User: The target is an outer membrane beta-barrel protein from Polaromonas.

Target sequence: MKKVFLAGAIAAAFVAMPASAQWYIGGGVGSSSIRGVDGTVAPFTLTGGDSSKASVKIYGGYQITPNWGVEAQYSDLGNRDLAVRDATGALVGTGSLKASQYSVAGTGTLPLSSNFSLFGKLGISSNHGKVSSVGNSGTKTSPMIGIGVAYNFTPQLAVRFEYEDFGKFNDNNRVSGTAIRGDNYGISLKYAF

Starting minibinder: DEEIEKLAEKIGEKGLKAIILLLADPDNEEGQKLKEETIADMKELMALMIVKMAEEMEEEANN

The predicted pose of the binder on its target:
Amino acid sequence: MKKVFLAGAIAAAFVAMPASAQWYIGGGVGSSSIRGVDGTVAPFTLTGGDSSKASVKIYGGYQITPNWGVEAQYSDLGNRDLAVRDATGALVGTGSLKASQYSVAGTGTLPLSSNFSLFGKLGISSNHGKVSSVGNSGTKTSPMIGIGVAYNFTPQLAVRFEYEDFGKFNDNNRVSGTAIRGDNYGISLKYAF
Amino acid sequence: DEEIEKLAEKIGEKGLKAIILLLADPDNEEGQKLKEETIADMKELMALMIVKMAEEMEEEANN
């Protein structure tokens, strides 16, 4: 109840932003890496979760000044096939890990030339993982950081290359003994309205 | 979580269509309308994400 009112107030602040500021949208593909899934709980070993998979993302943002803004993003980080084997190496189970995230971040941009810039983001990511074979799914809110470069073909159209660290997907993975973490390398197209 | 995914898909579909129309003709009426709708949906999505993150952080703190 109180959170819906706060969300309404935040949304109203976005509506009040000056017309001179620039909204943008973007989308792209990349390679996400997940780690901290695989491990051994005797006599069983889990593999396949610590892997890289194709990712897809969409983002939108509001460039408040030429140097900083705010950006929201949703990423599908792919689906990983899991295998559980016994001490002899025999396959005794299978499953999947589906990972995704959404985030809100502040952005910083440093122009290096008229068409080329360095940018970074710092924010909060809500990381989601679902593991079918062990009946485990969950959400973890984690600090995130991104860094990249952008090339503007026109004032409205750019390509980005970006590395993102989304942080933790959980706190407790009994199979690996560590938190599950994820990151992504990607390329995207950005269009400024 | 499902709300965010649906709204993101809606934004992607309408946004892409707006971009295609406006690249072909900057004065296209449908393109301009879709641009305005996409911006409104982006504002809604950002607010929804903030609320959902606040809910998740509260639940995490209570566990």

Expert: All structures and binding effects here are computed rather than measured.

User: Does I39T make this binder a weaker binder of the target?

Expert: Yes, it is predicted to be weaker. I39, in the binder's second helix, rests against target W23 and F193, while the variant cannot be placed reliably. Threonine is probably too small and polar for this aromatic patch. The starting design remains the parent sequence.

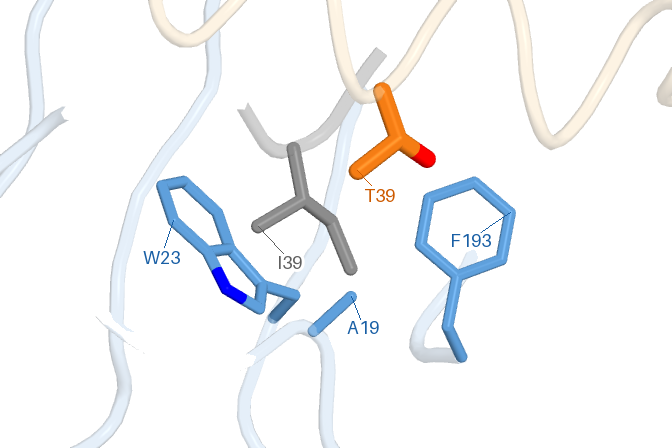
I39T near target A19, W23 and F193, with the old side chain gray, the new one orange and target residues blue. Dashes in these pictures mark polar contacts in a single prediction; the discussion ignores those that don't recur across predictions.

User: Would D1G/M42F/K43F help or hurt the interaction?

Expert: Hurt, and badly, by prediction. Binder D1, at the tip, only grazes the target, but in helix 2, M42 meets target W23 and G60, and K43 meets target F14, V15 and W23. Two rigid rings may crowd this area, though no dependable complex emerges to show it.

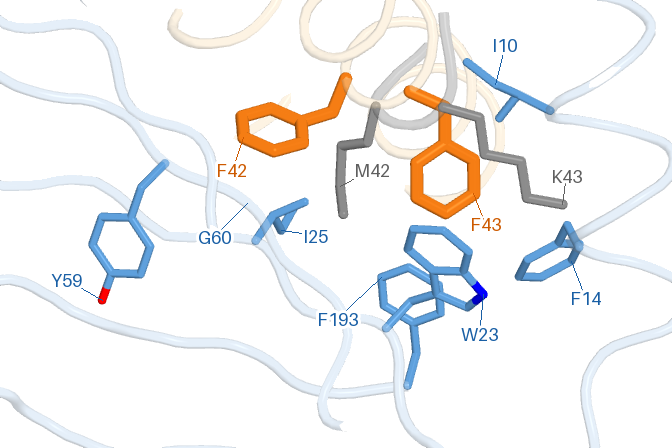
M42F and K43F beside target F14, W23 and G60.

User: Can I order I19V without worrying about losing binding?

Expert: Yes, predicted binding improves. Either side chain at this helix 1 position lies against target Y191, and binder E56 loses its contact with target T139. The contacts don't explain the gain. I19V joins the parent sequence.

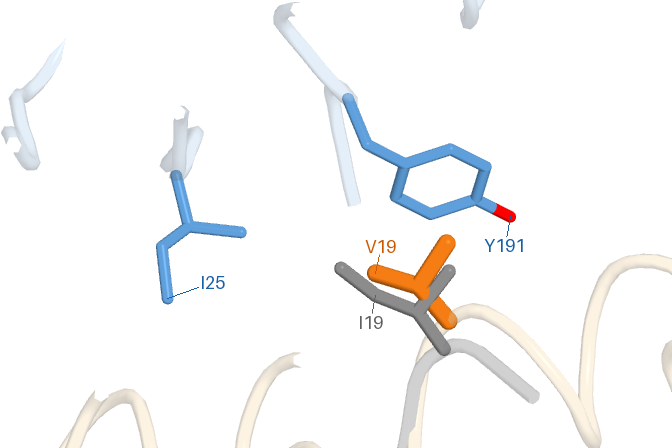
I19V with target I25 and Y191.

User: Does M42L/K52R/A61E weaken binding?

Expert: No, the prediction is much stronger binding, and all three helix 2 edits are kept. Binder L42 retains methionine's contacts with target W23 and G60, and R52, like the lysine, brushes target Y102. Where alanine had no lasting contact, E61 forms a salt bridge with target K3. Binder T38 also reaches target I25, and binder E60 gains a hydrogen bond to target T141. Charge pairing plausibly contributes, but this step cannot divide the credit.

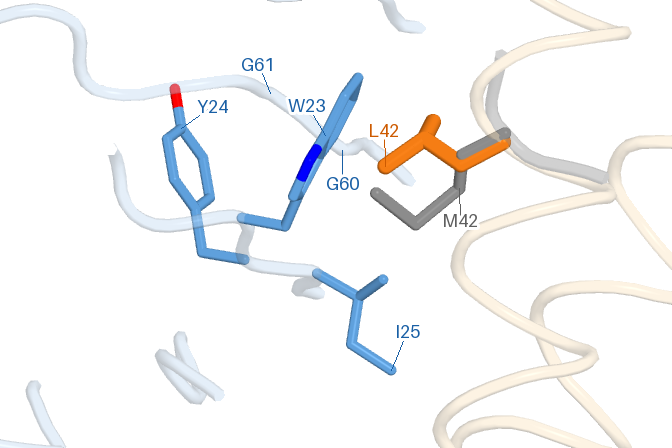
M42L among target W23, I25 and G60.

User: Would I11F/G15W/V19L/V51F help or hurt?

Expert: They are predicted to hurt severely. In helix 1, I11 touches target I58, G15 skims target I25, and V19 meets target Y191. In helix 2, V51 grazes target A7 and G8. All four grow, perhaps beyond the available room, but the variant's placement is too uncertain to tell.

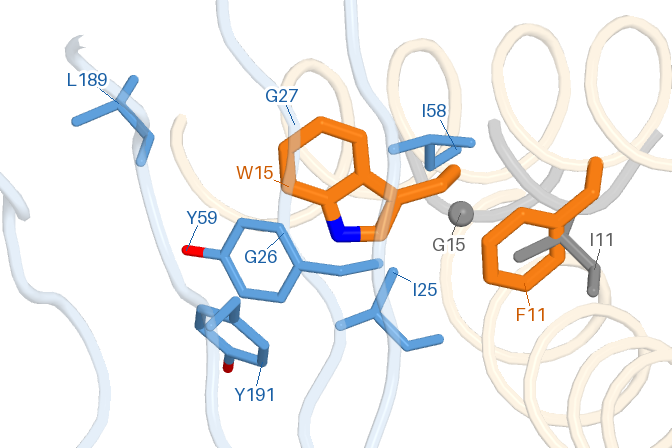
G15W and I11F near target I25, I58 and Y191.

User: Can I safely order I4M/E5R/K35F/E61R?

Expert: No, expect a steep drop in binding, with no trustworthy placement. In helix 1, I4 and E5 lie against target Y102 and Y74, and in helix 2, K35 touches target F193. E61R puts a positive charge where glutamate pairs with target K3, so repulsion is one possible cause.

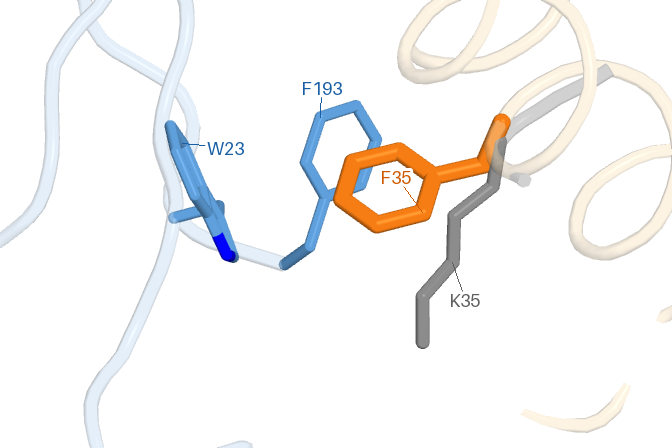
K35F near target W23 and F193, with the variant superimposed on the earlier design's pose.

User: Does A54K make it a weaker binder?

Expert: Yes, computed binding falls. A54, in helix 2, sits against target V4, whereas lysine finds no stable partner. Binder M46 and M53 each gain a contact, but binder I50 loses target A7 and F14, and binder E60 loses a hydrogen bond to target T141. A long, charged side chain seems to fit poorly beside the target's helix.

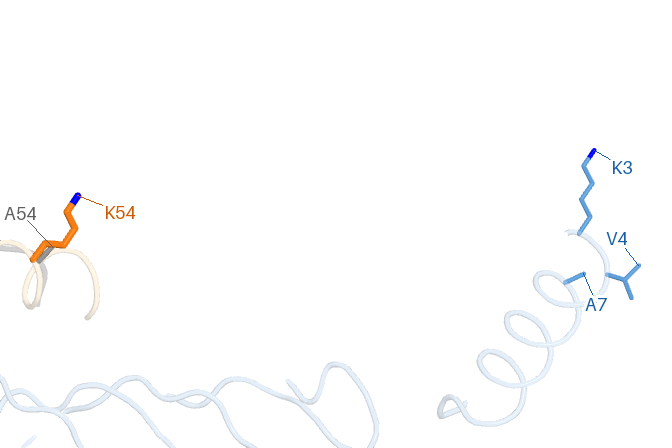
A54K beside target K3, V4 and A7.

User: Would I11F/L22V/V51I help or hurt?

Expert: Hurt considerably, according to the prediction. In helix 1, F11 trades target I58 for I25 and Y59, and position 22 still only skims target Y191. Binder position 51 still grazes target A7 and G8. Binder V19 gains target I25, while binder E60 loses a hydrogen bond to target T141. I11F appears in two losing steps, so its bulk is a suspect, though never tested alone.

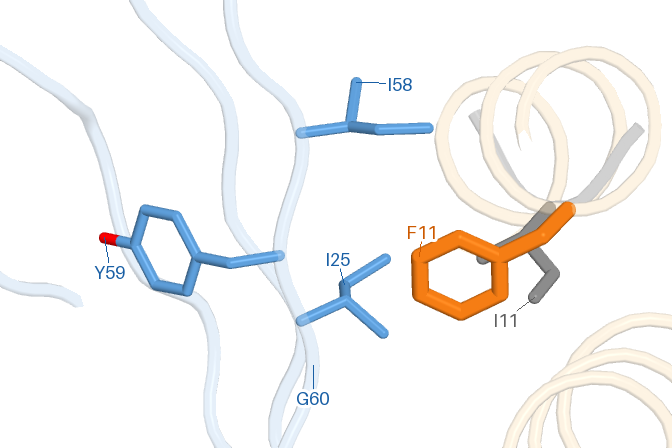
I11F among target I25, I58 and Y59.

User: Can I order E61W without losing binding?

Expert: No, predicted binding drops. Tryptophan, near the end of helix 2, gives up the salt bridge to target K3 and settles against nothing else. This single edit supports the idea that the charge pair matters.

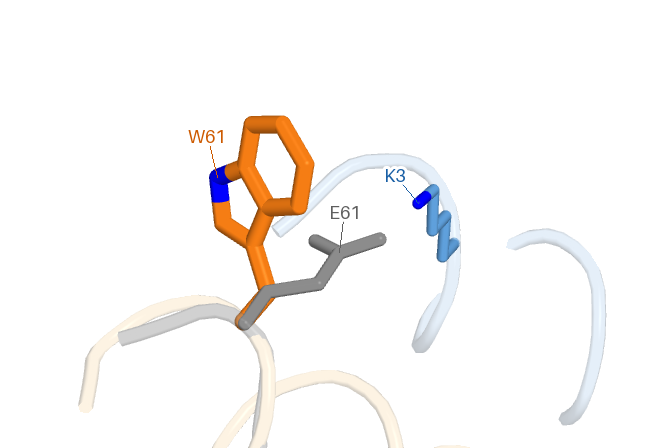
E61W with target K3.

User: Does K35F/I39W/R52Y weaken the binder?

Expert: Yes, greatly, in the prediction, and the binder docks differently. In helix 2, K35 and I39 normally meet target F193, with I39 also on target W23. Their replacements land around target Y185, G186 and I187, and Y52 loses arginine's light touch on target Y102. The added rings may suit another greasy patch without improving the overall fit.

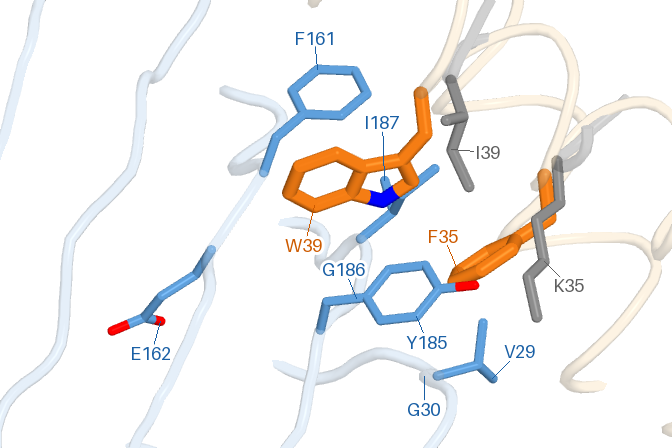
I39W and K35F near target F161, Y185 and I187, with the old binder overlaid on the new pose.

User: Would G12A/K35R/M53V/A54L help or hurt?

Expert: The modelled interaction suffers badly. In helix 1, A12 meets target I58 more fully than glycine does. In helix 2, R35 keeps target F193 and adds a hydrogen bond to the backbone of target A19. However, of methionine's target partners Y102, S103, V104 and I124, binder V53 keeps only I124. Binder L54 leaves target V4 and merely brushes L6, and the salt bridge to target K3 disappears. Shortening position 53 and enlarging 54 are plausible causes.

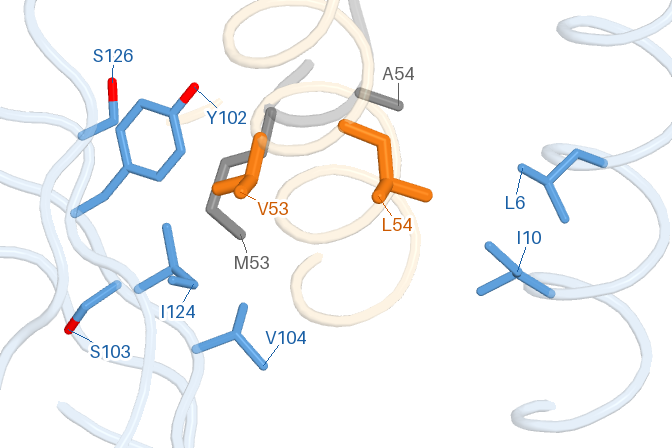
M53V and A54L near target L6, Y102, V104 and I124.

User: Is E5Y/K35W/V51L safe to order?

Expert: No, binding is predicted to fall sharply. Binder Y5 stays on target Y74, binder W35 extends from target F193 to I25 and Y191, and binder L51 only skims the target's helix. Binder E60 loses a hydrogen bond to target T141, but the contacts don't readily explain so large a decline.

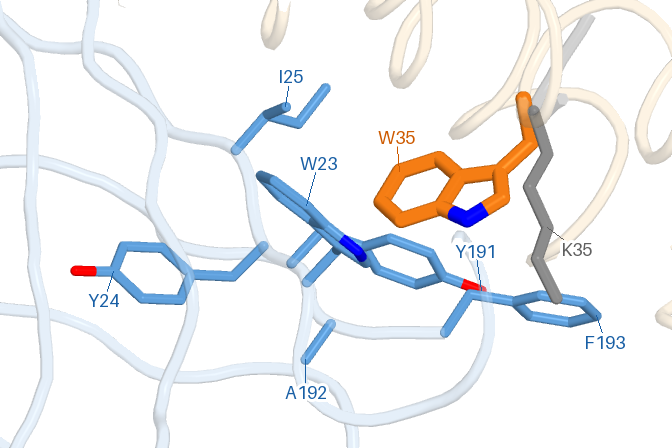
K35W among target I25, Y191 and F193.

User: Does A8M/I11Y/G15F/R52Y make binding weaker?

Expert: Yes, far weaker by prediction, with no reliable docking arrangement. In helix 1, A8 and I11 meet target Y74 and I58, and G15 grazes target I25. Binder R52 brushes target Y102. Enlarging the three helix 1 residues may hold the binder away from the target's strands.

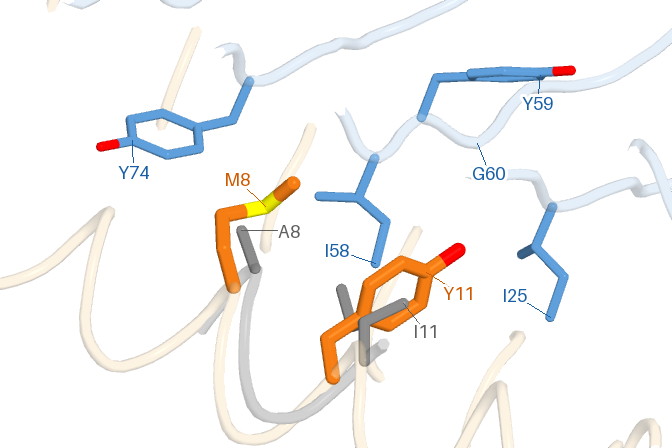
A8M and I11Y near target I25, I58 and Y74.

User: Would D1G/G12A/L16Y/A24K help or hurt?

Expert: They are predicted to help, and all four enter the parent sequence. Binder positions 1 and 24 have no persistent target contact before or after, and Y16, in helix 1, skims target I25 as leucine does. The visible change is binder A12 settling against target I58. Its methyl may fill a small gap and steady the helix, but G12A also appears in a losing step and is never isolated.

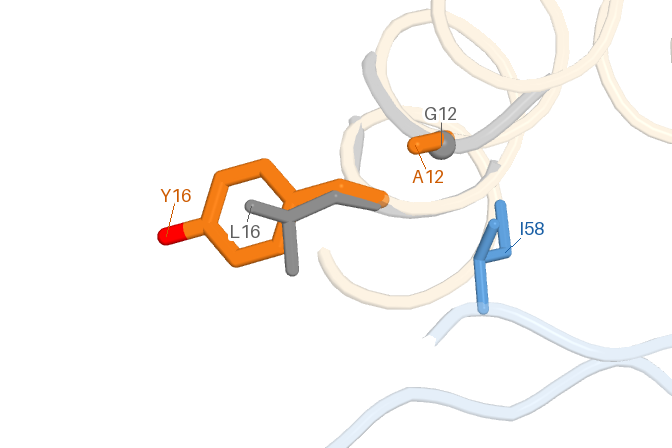
G12A and L16Y with target I58.

User: Can I order E5N/M49F/I50F/M57F without worrying?

Expert: No, expected binding drops heavily, and the binder shifts to another site. Binder position 5 moves from target Y74 to L112. In helix 2, position 49 leaves target A72, Y102 and V104 for a patch around L118. Position 50 leaves target A7, I10, F14 and V104 for L122 and I145, and 57 swaps target T141 for W68. Rigid rings may not fit where the aliphatic chains do.

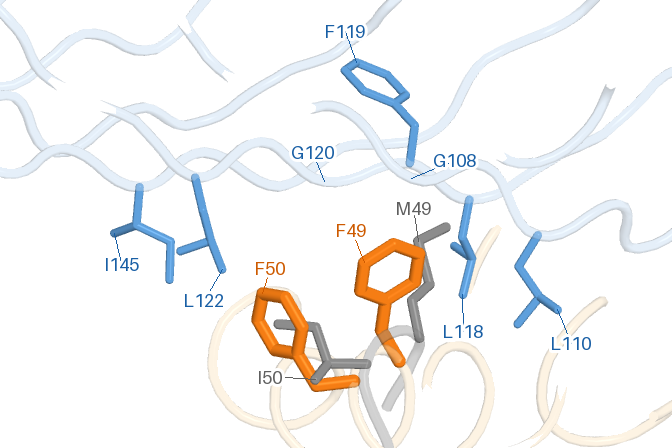
M49F and I50F near target L118, L122 and I145, with the old binder overlaid on the new pose.

User: Which design comes out best, and what does this target want?

Expert: The best carries D1G/G12A/L16Y/I19V/A24K/M42L/K52R/A61E. Its interface is confidently modelled, and its predicted binding is far better than at the start.

Final sequence: GEEIEKLAEKIAEKGYKAVILLLKDPDNEEGQKLKEETIADLKELMALMIVRMAEEMEEEENN

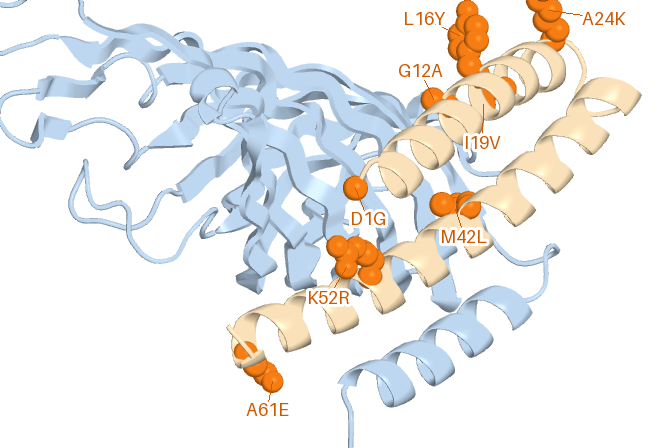
The final complex, with the target pale blue, the binder pale orange and side chains that differ from the start as orange spheres.

The predictions favor aliphatic side chains along binder helix 2: I39 and L42 against target W23, M46 and I50 against target F14, and M49 and M53 against target Y102 and V104. On helix 1 they favor compact residues, with A8 and A12 at target I58 and V19 at target Y191. Polar contacts hold the end of helix 2, where binder E56 hydrogen-bonds to target Y102 and S126, E60 to target T141, and E61 pairs with target K3.

Single edits argue against threonine at binder position 39, lysine at 54 and tryptophan in place of E61. Grouped edits suggest, less certainly, keeping a long side chain at 53 and avoiding new aromatic rings in the closely fitted parts of the interface.